# Mutating a nanobody against a winged helix-turn-helix protein

Target, a winged helix-turn-helix domain-containing protein from Phycisphaerae: MRETIGQAAGQIWHLLANTSEPINITDIPKRTKLTAQIAYQGLGWLAREEKIEYNQKGRSIWISLK

Starting nanobody binder, numbered sequentially: QVQLQESGGGLVQAGGSLRLSCAASGRTDDNKSVAWFRQTPGKEREFVAAIALKNGKTLYADSVKGRLTISRGNAKNTVSLQMNVLKPDDTAVYYCAAYFLVDGEQEYYWGQGTQVTVSS

A model of the two together, with the target as the first chain:
């Protein structure tokens, strides 16, 4: 089955919704088993839907649900 | 392993309502989420809604906000999608998907799909 941006967004949302702490953006592809390109497109979808926050901590970007 | 059973699809007139259910059996992990997607022929699956069963958090696609509601169902390990004020554009095969975290990595499973047809 071809992965879609919507499917990737759902996978990322599931990860974030079931984790109590923010997740480093660079960990998301491997934890969801998505390619980096598809994972970042899914994050973009969630951001356009205003469902996530990007928090910069030093040189790292951490993702959490709004 | 995890098995998903969708029910509640069918034919309904525009303006009507339908309630879809997704029953998951097998794993009982607290970190389960259930999502609904829909697909029309020749198009990619479109995300509709999701619920995290651990804490009740929900996510809706903007295209369905205010008309569709995802919730825990009445039966154990079920999730429902209440669909109100249905439009012909809502005609699609609706799939549920269940997501789990295993050692911090995802597993997910799809149901077989249930057809929803909205006539004018």
């Amino acid at each position: 089955m071809r992965e879609t941006i919507g499917q990737a967004a759902g996978q990322i949302w599931h990860l974030l919704a079931n984790t109590s702490e923010p997740i480093n953006i660079t960990d998301i592809p491997k934890r969801t088993k998505l390619t980096a390109q598809i994972a970042y497109q899914g994050l973009g979808w969630l951001a356009r839907e205003e469902k996530i926050e990007y928090n910069q901590k030093g040189r790292s970007i951490w993702i959490s649900l709004k | 392993q995890v098995q998903l059973q969708e029910s509640g699809g069918g034919l309904v007139q525009a303006g009507g309502s339908l309630r879809l259910s997704c029953a998951a059996s097998g794993r009982t992990d607290d970190n389960k989420s259930v999502a609904w997607f829909r697909q029309t022929p020749g198009k990619e699956r479109e995300f509709v809604a999701a619920i995290a069963l651990k804490n009740g958090k929900t996510l809706y696609a903007d295209s369905v906000k205010g008309r569709l509601t995802i919730s825990r169902g009445n039966a154990k390990n079920t999730v429902s999608l209440q669909m109100n004020v249905l439009k012909p554009d809502d005609t699609a095969v609706y799939y549920c998907a269940a997501y789990f975290l295993v050692d911090g990595e995802q597993e997910y499973y799809w149901g077989q799909g249930t057809q929803v047809t909205v006539s004018s």

All structures and outcomes below were computed predictions of the binding interface, not measurements.

1. The first variant combined S33->Q in CDR1 with T58->V and L59->S in CDR2. S33 had hydrogen-bonded to the target's H14 and N18, T58 had grazed its W13, and L59 had rested against its W13, W45, L46 and K51. These mutations were expected to lower affinity and were dropped. No reliable binding position emerged, so losing either the serine's bonds or the leucine's nonpolar contacts may have mattered.

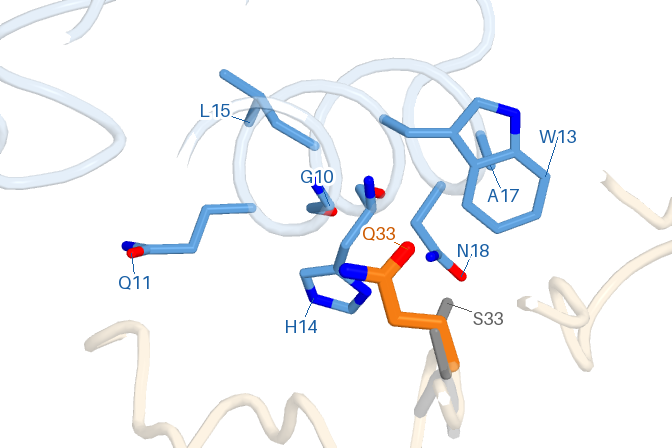
S33->Q, with the variant laid onto the earlier design's pose, near the target's W13, H14 and N18 (old side chain gray, new one orange, target residues blue). Here and below, any dashes link polar atoms that lie close in one sampled model; some don't hold up in repeat predictions, and the text doesn't count them.

2. N31->S shortened a CDR1 residue that only brushed the target's H14 and N18. With it, the binder was predicted to bind about as before, and the starting design was retained. Serine made the same faint contacts, suggesting that the asparagine had contributed little.

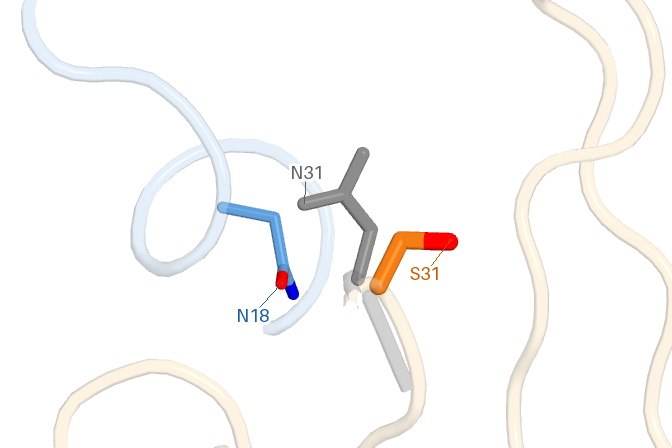
N31->S beside the target's N18.

3. Q106->V replaced a CDR3 glutamine that hydrogen-bonded to the target's Q11, lay against its H14 and T32, and paired backbones with its R31. As a result, predicted affinity increased greatly, and this became the best design so far. Valine gave up the bonds to Q11 but kept the packing and backbone pairing. Its compact, branched side chain probably fitted without the cost of immobilizing a flexible glutamine.

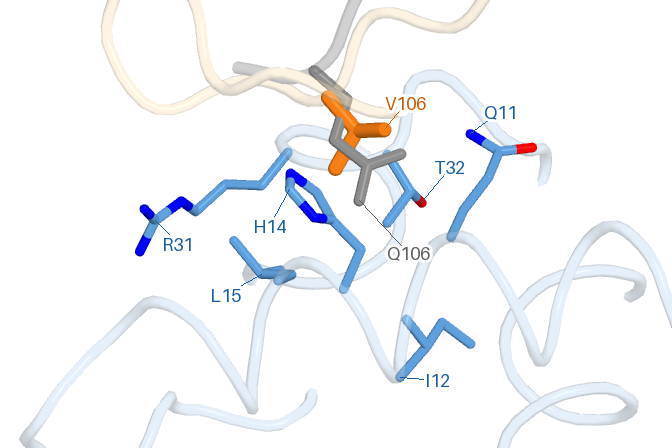
Q106->V among the target's Q11, H14, L15, R31 and T32.

4. S33->K, L59->Q and L101->I altered the serine bonded to the target's H14 and N18, the leucine against its W13 and W45, and a CDR3 leucine touching its H14. Modelling estimated that they sharply diminished binding, and they were discarded. The complex could not be placed with confidence. Lysine may have crowded the serine's site, though no mutation was isolated.

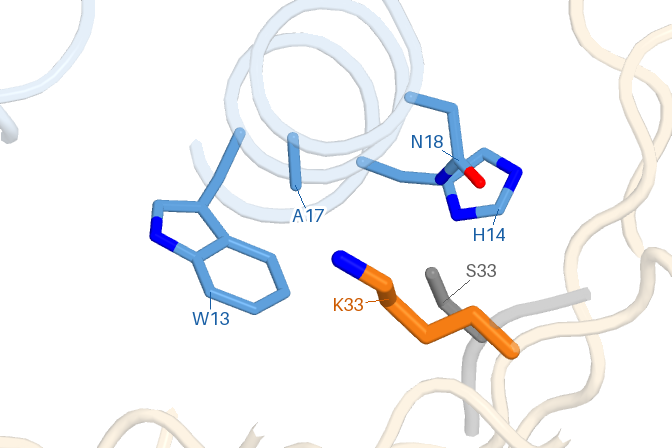
S33->K near the target's W13, H14, A17 and N18.

5. N31->S was joined by Y99->F and E107->F in CDR3. N31 had skimmed the target's H14 and N18, Y99 had covered its G10, Q11 and H14, and E107 had formed a salt bridge with its K33. The mutations were expected to leave affinity roughly intact and were not kept. F99 preserved the ring's contacts, suggesting that the hydroxyl was dispensable, while F107 leaned on the target's K33 in place of the bridge.

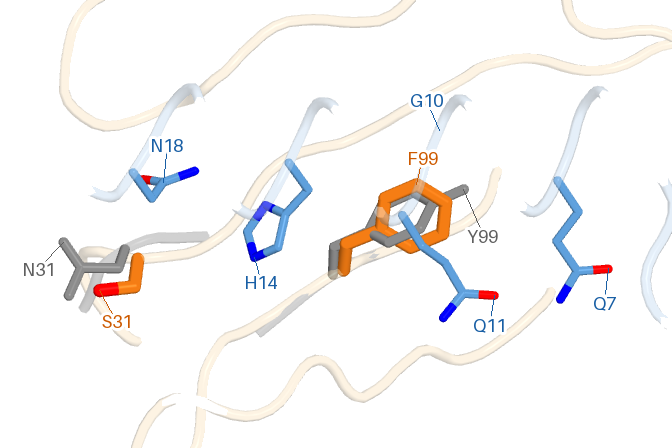
Y99->F and N31->S with the target's G10, Q11, H14 and N18.

6. Y99->K, L101->N and G104->S changed CDR3, where Y99 and L101 touched the target's H14 and the backbone of G104 bonded to its R31. This variant was predicted to bind much more loosely and was set aside. Its position on the target was uncertain. Exchanging a ring and a leucine for polar side chains plausibly stripped the cover from the target's helix.

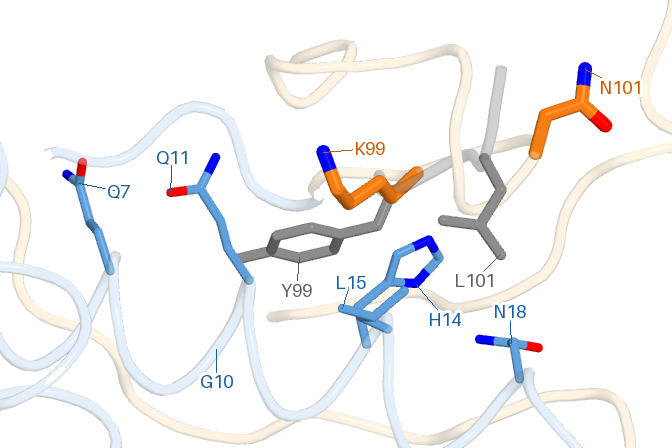
Y99->K and L101->N near the target's G10, Q11, H14 and L15.

7. N31->S came next with G104->D and Y108->T. N31 had been peripheral, G104 had offered the target's R31 only a backbone bond, and Y108 in CDR3 had bonded to its E3 and touched its Q11. Predicted affinity increased, making this the best design so far. D104 added a salt bridge to the target's R31, the backbone of S31 bonded to its N18, and T108 scarcely reached its Q11. The charge pair was a likely contributor, but was not tested alone.

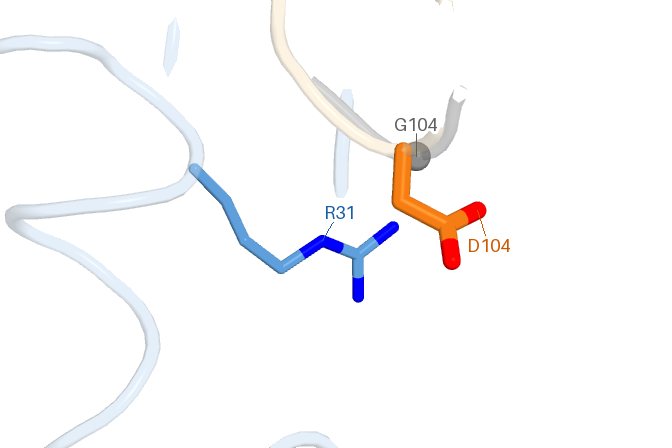
G104->D beside the target's R31.

8. K54->L and K57->F in CDR2 accompanied T108->S. K54 had bonded to the backbone of the target's N18, K57 had lain against its W13, and T108 had grazed its Q11. Modelling estimated that binding diminished, so the variant was dropped. F57 also reached the target's L65, but leucine could not make the lysine's hydrogen bond and S108 lost steady contact. These losses perhaps outweighed the added packing.

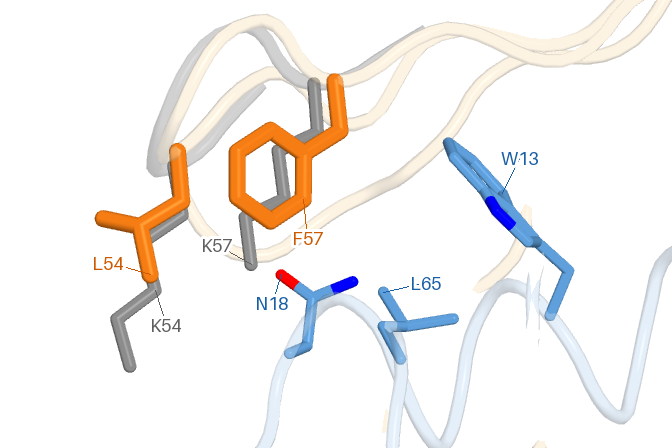
K57->F and K54->L with the target's W13, N18 and L65.

9. A50->V and K57->H changed CDR2 residues touching the target's W13, and L101->W enlarged the leucine at its H14. They were expected to lower affinity greatly and were not kept. V50 and H57 still met W13, but W101 left H14 for the target's L15, T19 and R31. The binder's S33 and N55 lost bonds to the target's N18 and A17, suggesting that added bulk had shifted the fit.

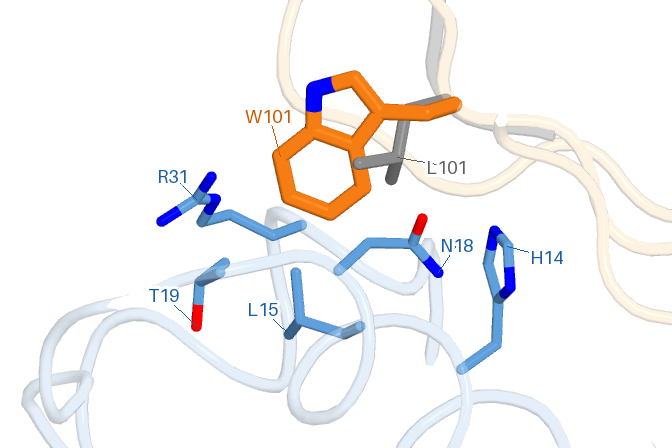
W101, from L101->W, among the target's H14, L15, T19 and R31.

10. S33->A removed the hydroxyl bonded to the target's H14 and N18, while A50->I and A52->K enlarged CDR2 alanines facing its W13. The variant was predicted to bind far more loosely and was discarded. K52 bonded to the backbone of the target's A17, but the binder's N55 lost its own bond there. The missing hydroxyl, crowding at W13, or both could have been responsible.

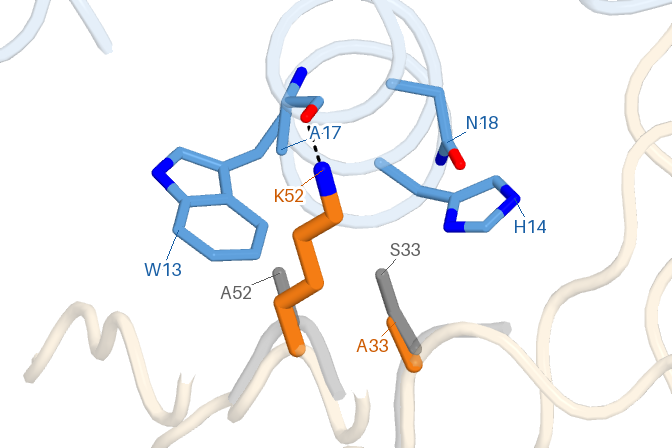
A52->K and S33->A near the target's W13, H14, A17 and N18.

11. K57->R kept the positive charge of a residue lying against the target's W13. Predicted affinity held, and the best design so far stayed unchanged. Arginine additionally touched the target's L65 and bonded to the backbone of its K66. These contacts at the interface's edge apparently added little.

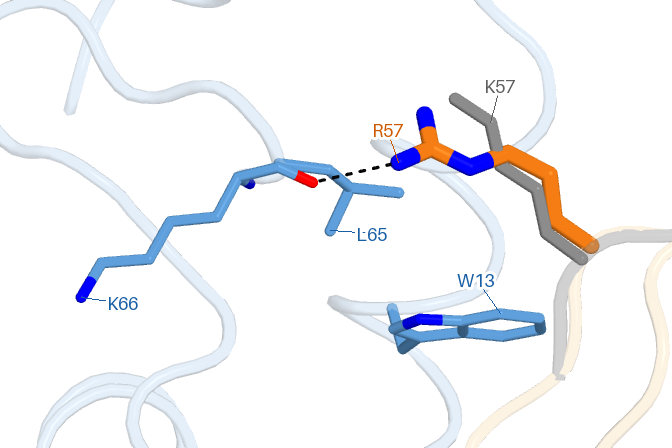
K57->R with the target's W13, L65 and K66.

12. T58->Y was combined with E105->D and V106->S in CDR3. T58 had brushed the target's W13, E105 had touched its R31, and V106 had nestled among its Q11, H14, L15 and T32. Modelling estimated that binding diminished sharply, and the mutations were dropped. Y58 remained marginal, D105 moved to the target's K33, and S106 kept only the backbone pairing. Serine was probably too small to fill the valine's place.

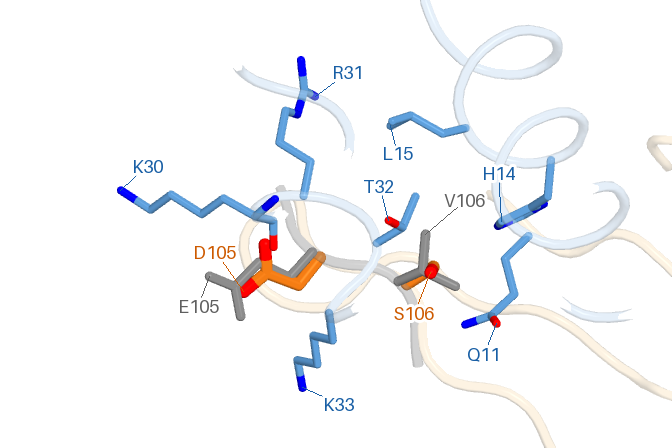
V106->S and E105->D near the target's Q11, H14, R31, T32 and K33.

13. S31->N, D104->G and V106->Q restored starting residues where the binder had bonded to the target's N18, salt-bridged its R31 and fitted against its Q11, H14, L15 and T32. They were expected to lower affinity greatly and were not kept. N31 and G104 made only faint contact, and Q106 touched just the target's Q11. This agreed with the earlier gain from valine, although all three reversals may have contributed.

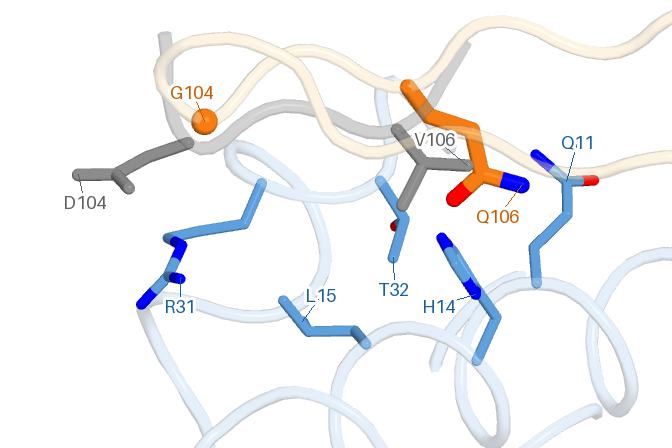
V106->Q and D104->G with the target's Q11, H14, R31 and T32.

14. S31->N, L101->I and V106->L changed the residue bonded to the target's N18 and two nonpolar residues beside its H14. The variant was predicted to bind much more loosely and was set aside. I101 moved to the target's N18, L106 lost its L15 and T32, and the binder's framework residues F37 and F47 lost contact with its G6. Shape therefore seemed to matter as well as nonpolar character.

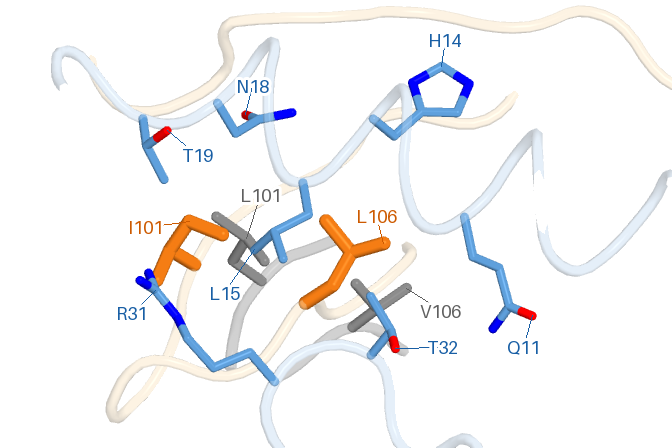
V106->L and L101->I among the target's Q11, H14, L15, N18 and T32.

15. I51->L, L59->T and V106->E altered a CDR2 residue grazing the target's W13, the leucine against its W13 and K51, and the valine by its Q11 and H14. Predicted affinity held, and the variant was not adopted. T59 still touched W13, E106 kept most of the valine's contacts, and the binder's D62 gained a salt bridge to the target's K51. Position 106 could evidently accept a charge, perhaps because packing survived or gains elsewhere compensated.

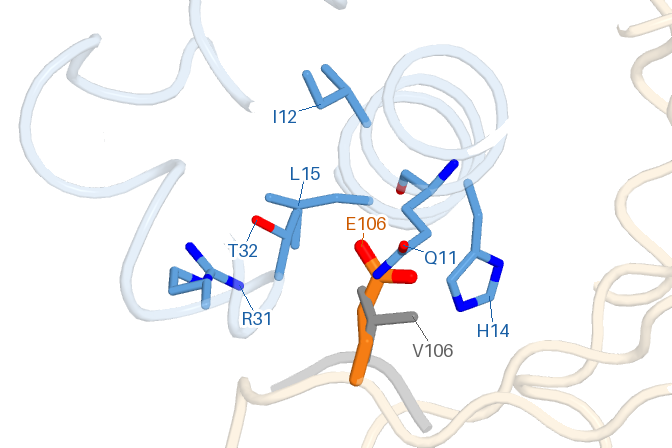
V106->E among the target's Q11, H14, L15, R31 and T32.

16. Y99->F, L101->Y and T108->S changed the ring over the target's G10, Q11 and H14, the leucine at its H14, and the threonine near its Q11. Modelling estimated that binding diminished greatly, and the variant was discarded. F99 kept its contacts and S108 had no steady ones, while Y101 left H14 for the target's L15 and R31. Since F99 had been tolerated before and Y101 shifted much as W101 had, the ring at 101 was the likeliest cause.

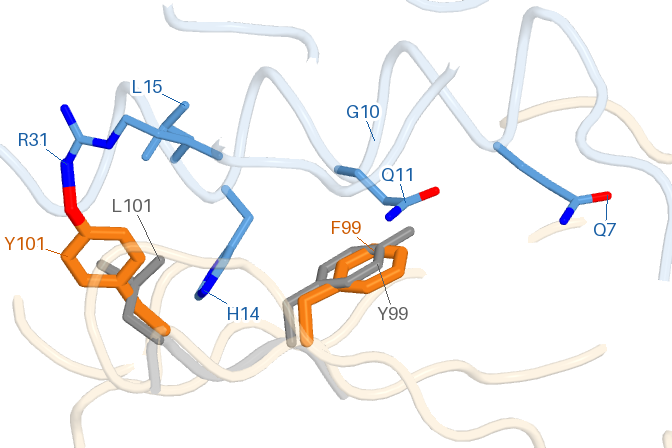
Y99->F and L101->Y with the target's G10, Q11, H14, L15 and R31.

17. I51->L was joined by F100->R and L101->R in CDR3. I51 had skimmed the target's W13, F100 had brushed its H14, and L101 had rested against that histidine. The mutations were expected to leave affinity about intact and were not carried forward. R100 made no steady contact, and R101 left H14 to sit near the like charge of the target's R31. The contacts did not explain this tolerance.

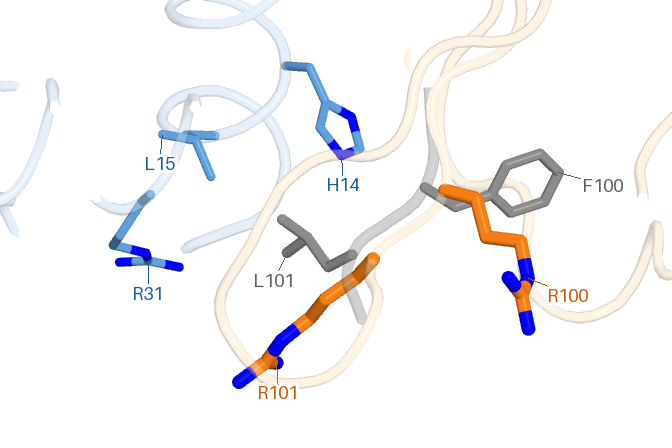
L101->R and F100->R near the target's H14, L15 and R31.

18. K32->A in CDR1 came with A50->P and I51->S. K32 had grazed the target's H14, A50 had sat against its W13, and I51 had only brushed W13. The variant was predicted to bind far more loosely and was dropped. P50 lost steady contact, and the binder's S33 and L101 lost contacts with the target's N18 and H14, respectively. Proline may have distorted the start of CDR2.

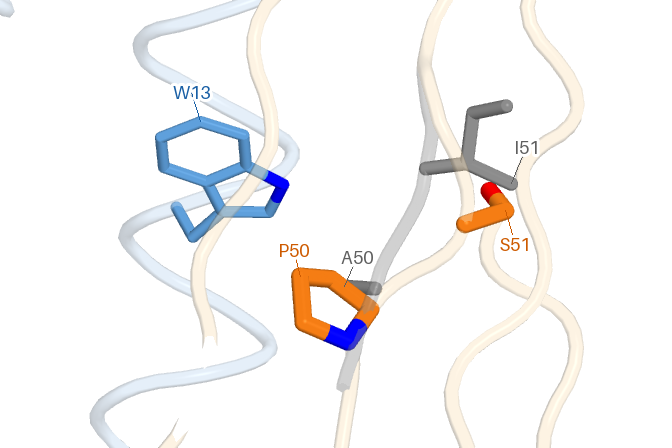
A50->P and I51->S beside the target's W13.

19. K32->L and F100->Q replaced residues barely reaching the target's H14, and Y99->W enlarged the ring over its G10, Q11 and H14. Predicted affinity increased, and the variant became the best design so far. L32 and Q100 stayed marginal, and W99 met the same residues as tyrosine. Its broader ring may have covered them better, but it was not isolated, and the contacts alone did not explain the gain, especially as the binder's S33 lost its bond to the target's N18.

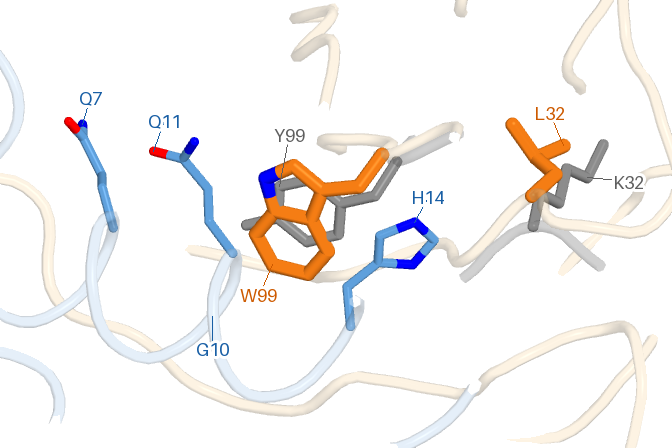
Y99->W and K32->L with the target's Q7, G10, Q11 and H14.

Variant 19 was the best overall, carrying N31->S, K32->L, Y99->W, F100->Q, G104->D, Q106->V and Y108->T. Its interface was confidently modelled, and it was predicted to bind far more tightly than the starting design.

Final sequence: QVQLQESGGGLVQAGGSLRLSCAASGRTDDSLSVAWFRQTPGKEREFVAAIALKNGKTLYADSVKGRLTISRGNAKNTVSLQMNVLKPDDTAVYYCAAWQLVDDEVETYWGQGTQVTVSS

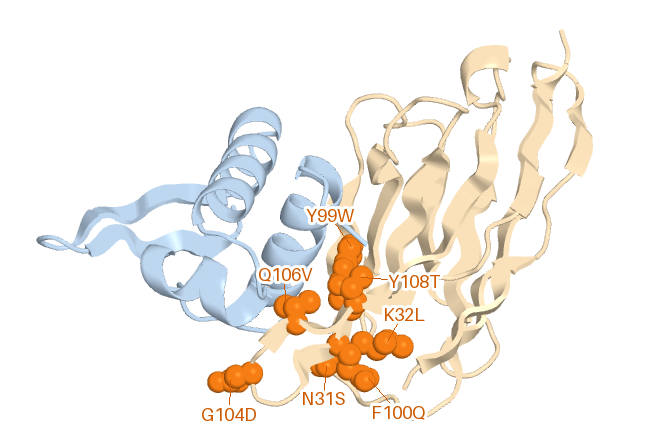
The whole final complex, with the target pale blue, the binder pale orange and side chains that differ from the start shown as orange spheres.

The predictions favored a close fit along the target's helix from G6 to N18, together with a grip on its R31. The clearest preference was valine at binder position 106, against the target's Q11, H14 and T32, with its backbone paired to R31. Glutamate there was tolerated, whereas serine, leucine and glutamine appeared in poorer designs. The predictions also favored an aromatic ring at 99, an aspartate at 104 to pair with the target's R31, and a serine at 33 bonded to its H14. Around the target's W13, they favored small alanines at 50 and 52 and leucine at 59, where threonine was also tolerated. The binder's framework residues F37, F47 and W110, never mutated, covered the near end of the helix.

The predictions disfavored replacing S33, putting larger residues or proline at 50, putting aromatic rings or isoleucine at 101, and putting serine or glutamine at 59. These cautions came from combined mutations, so each was less certain than the preference for V106.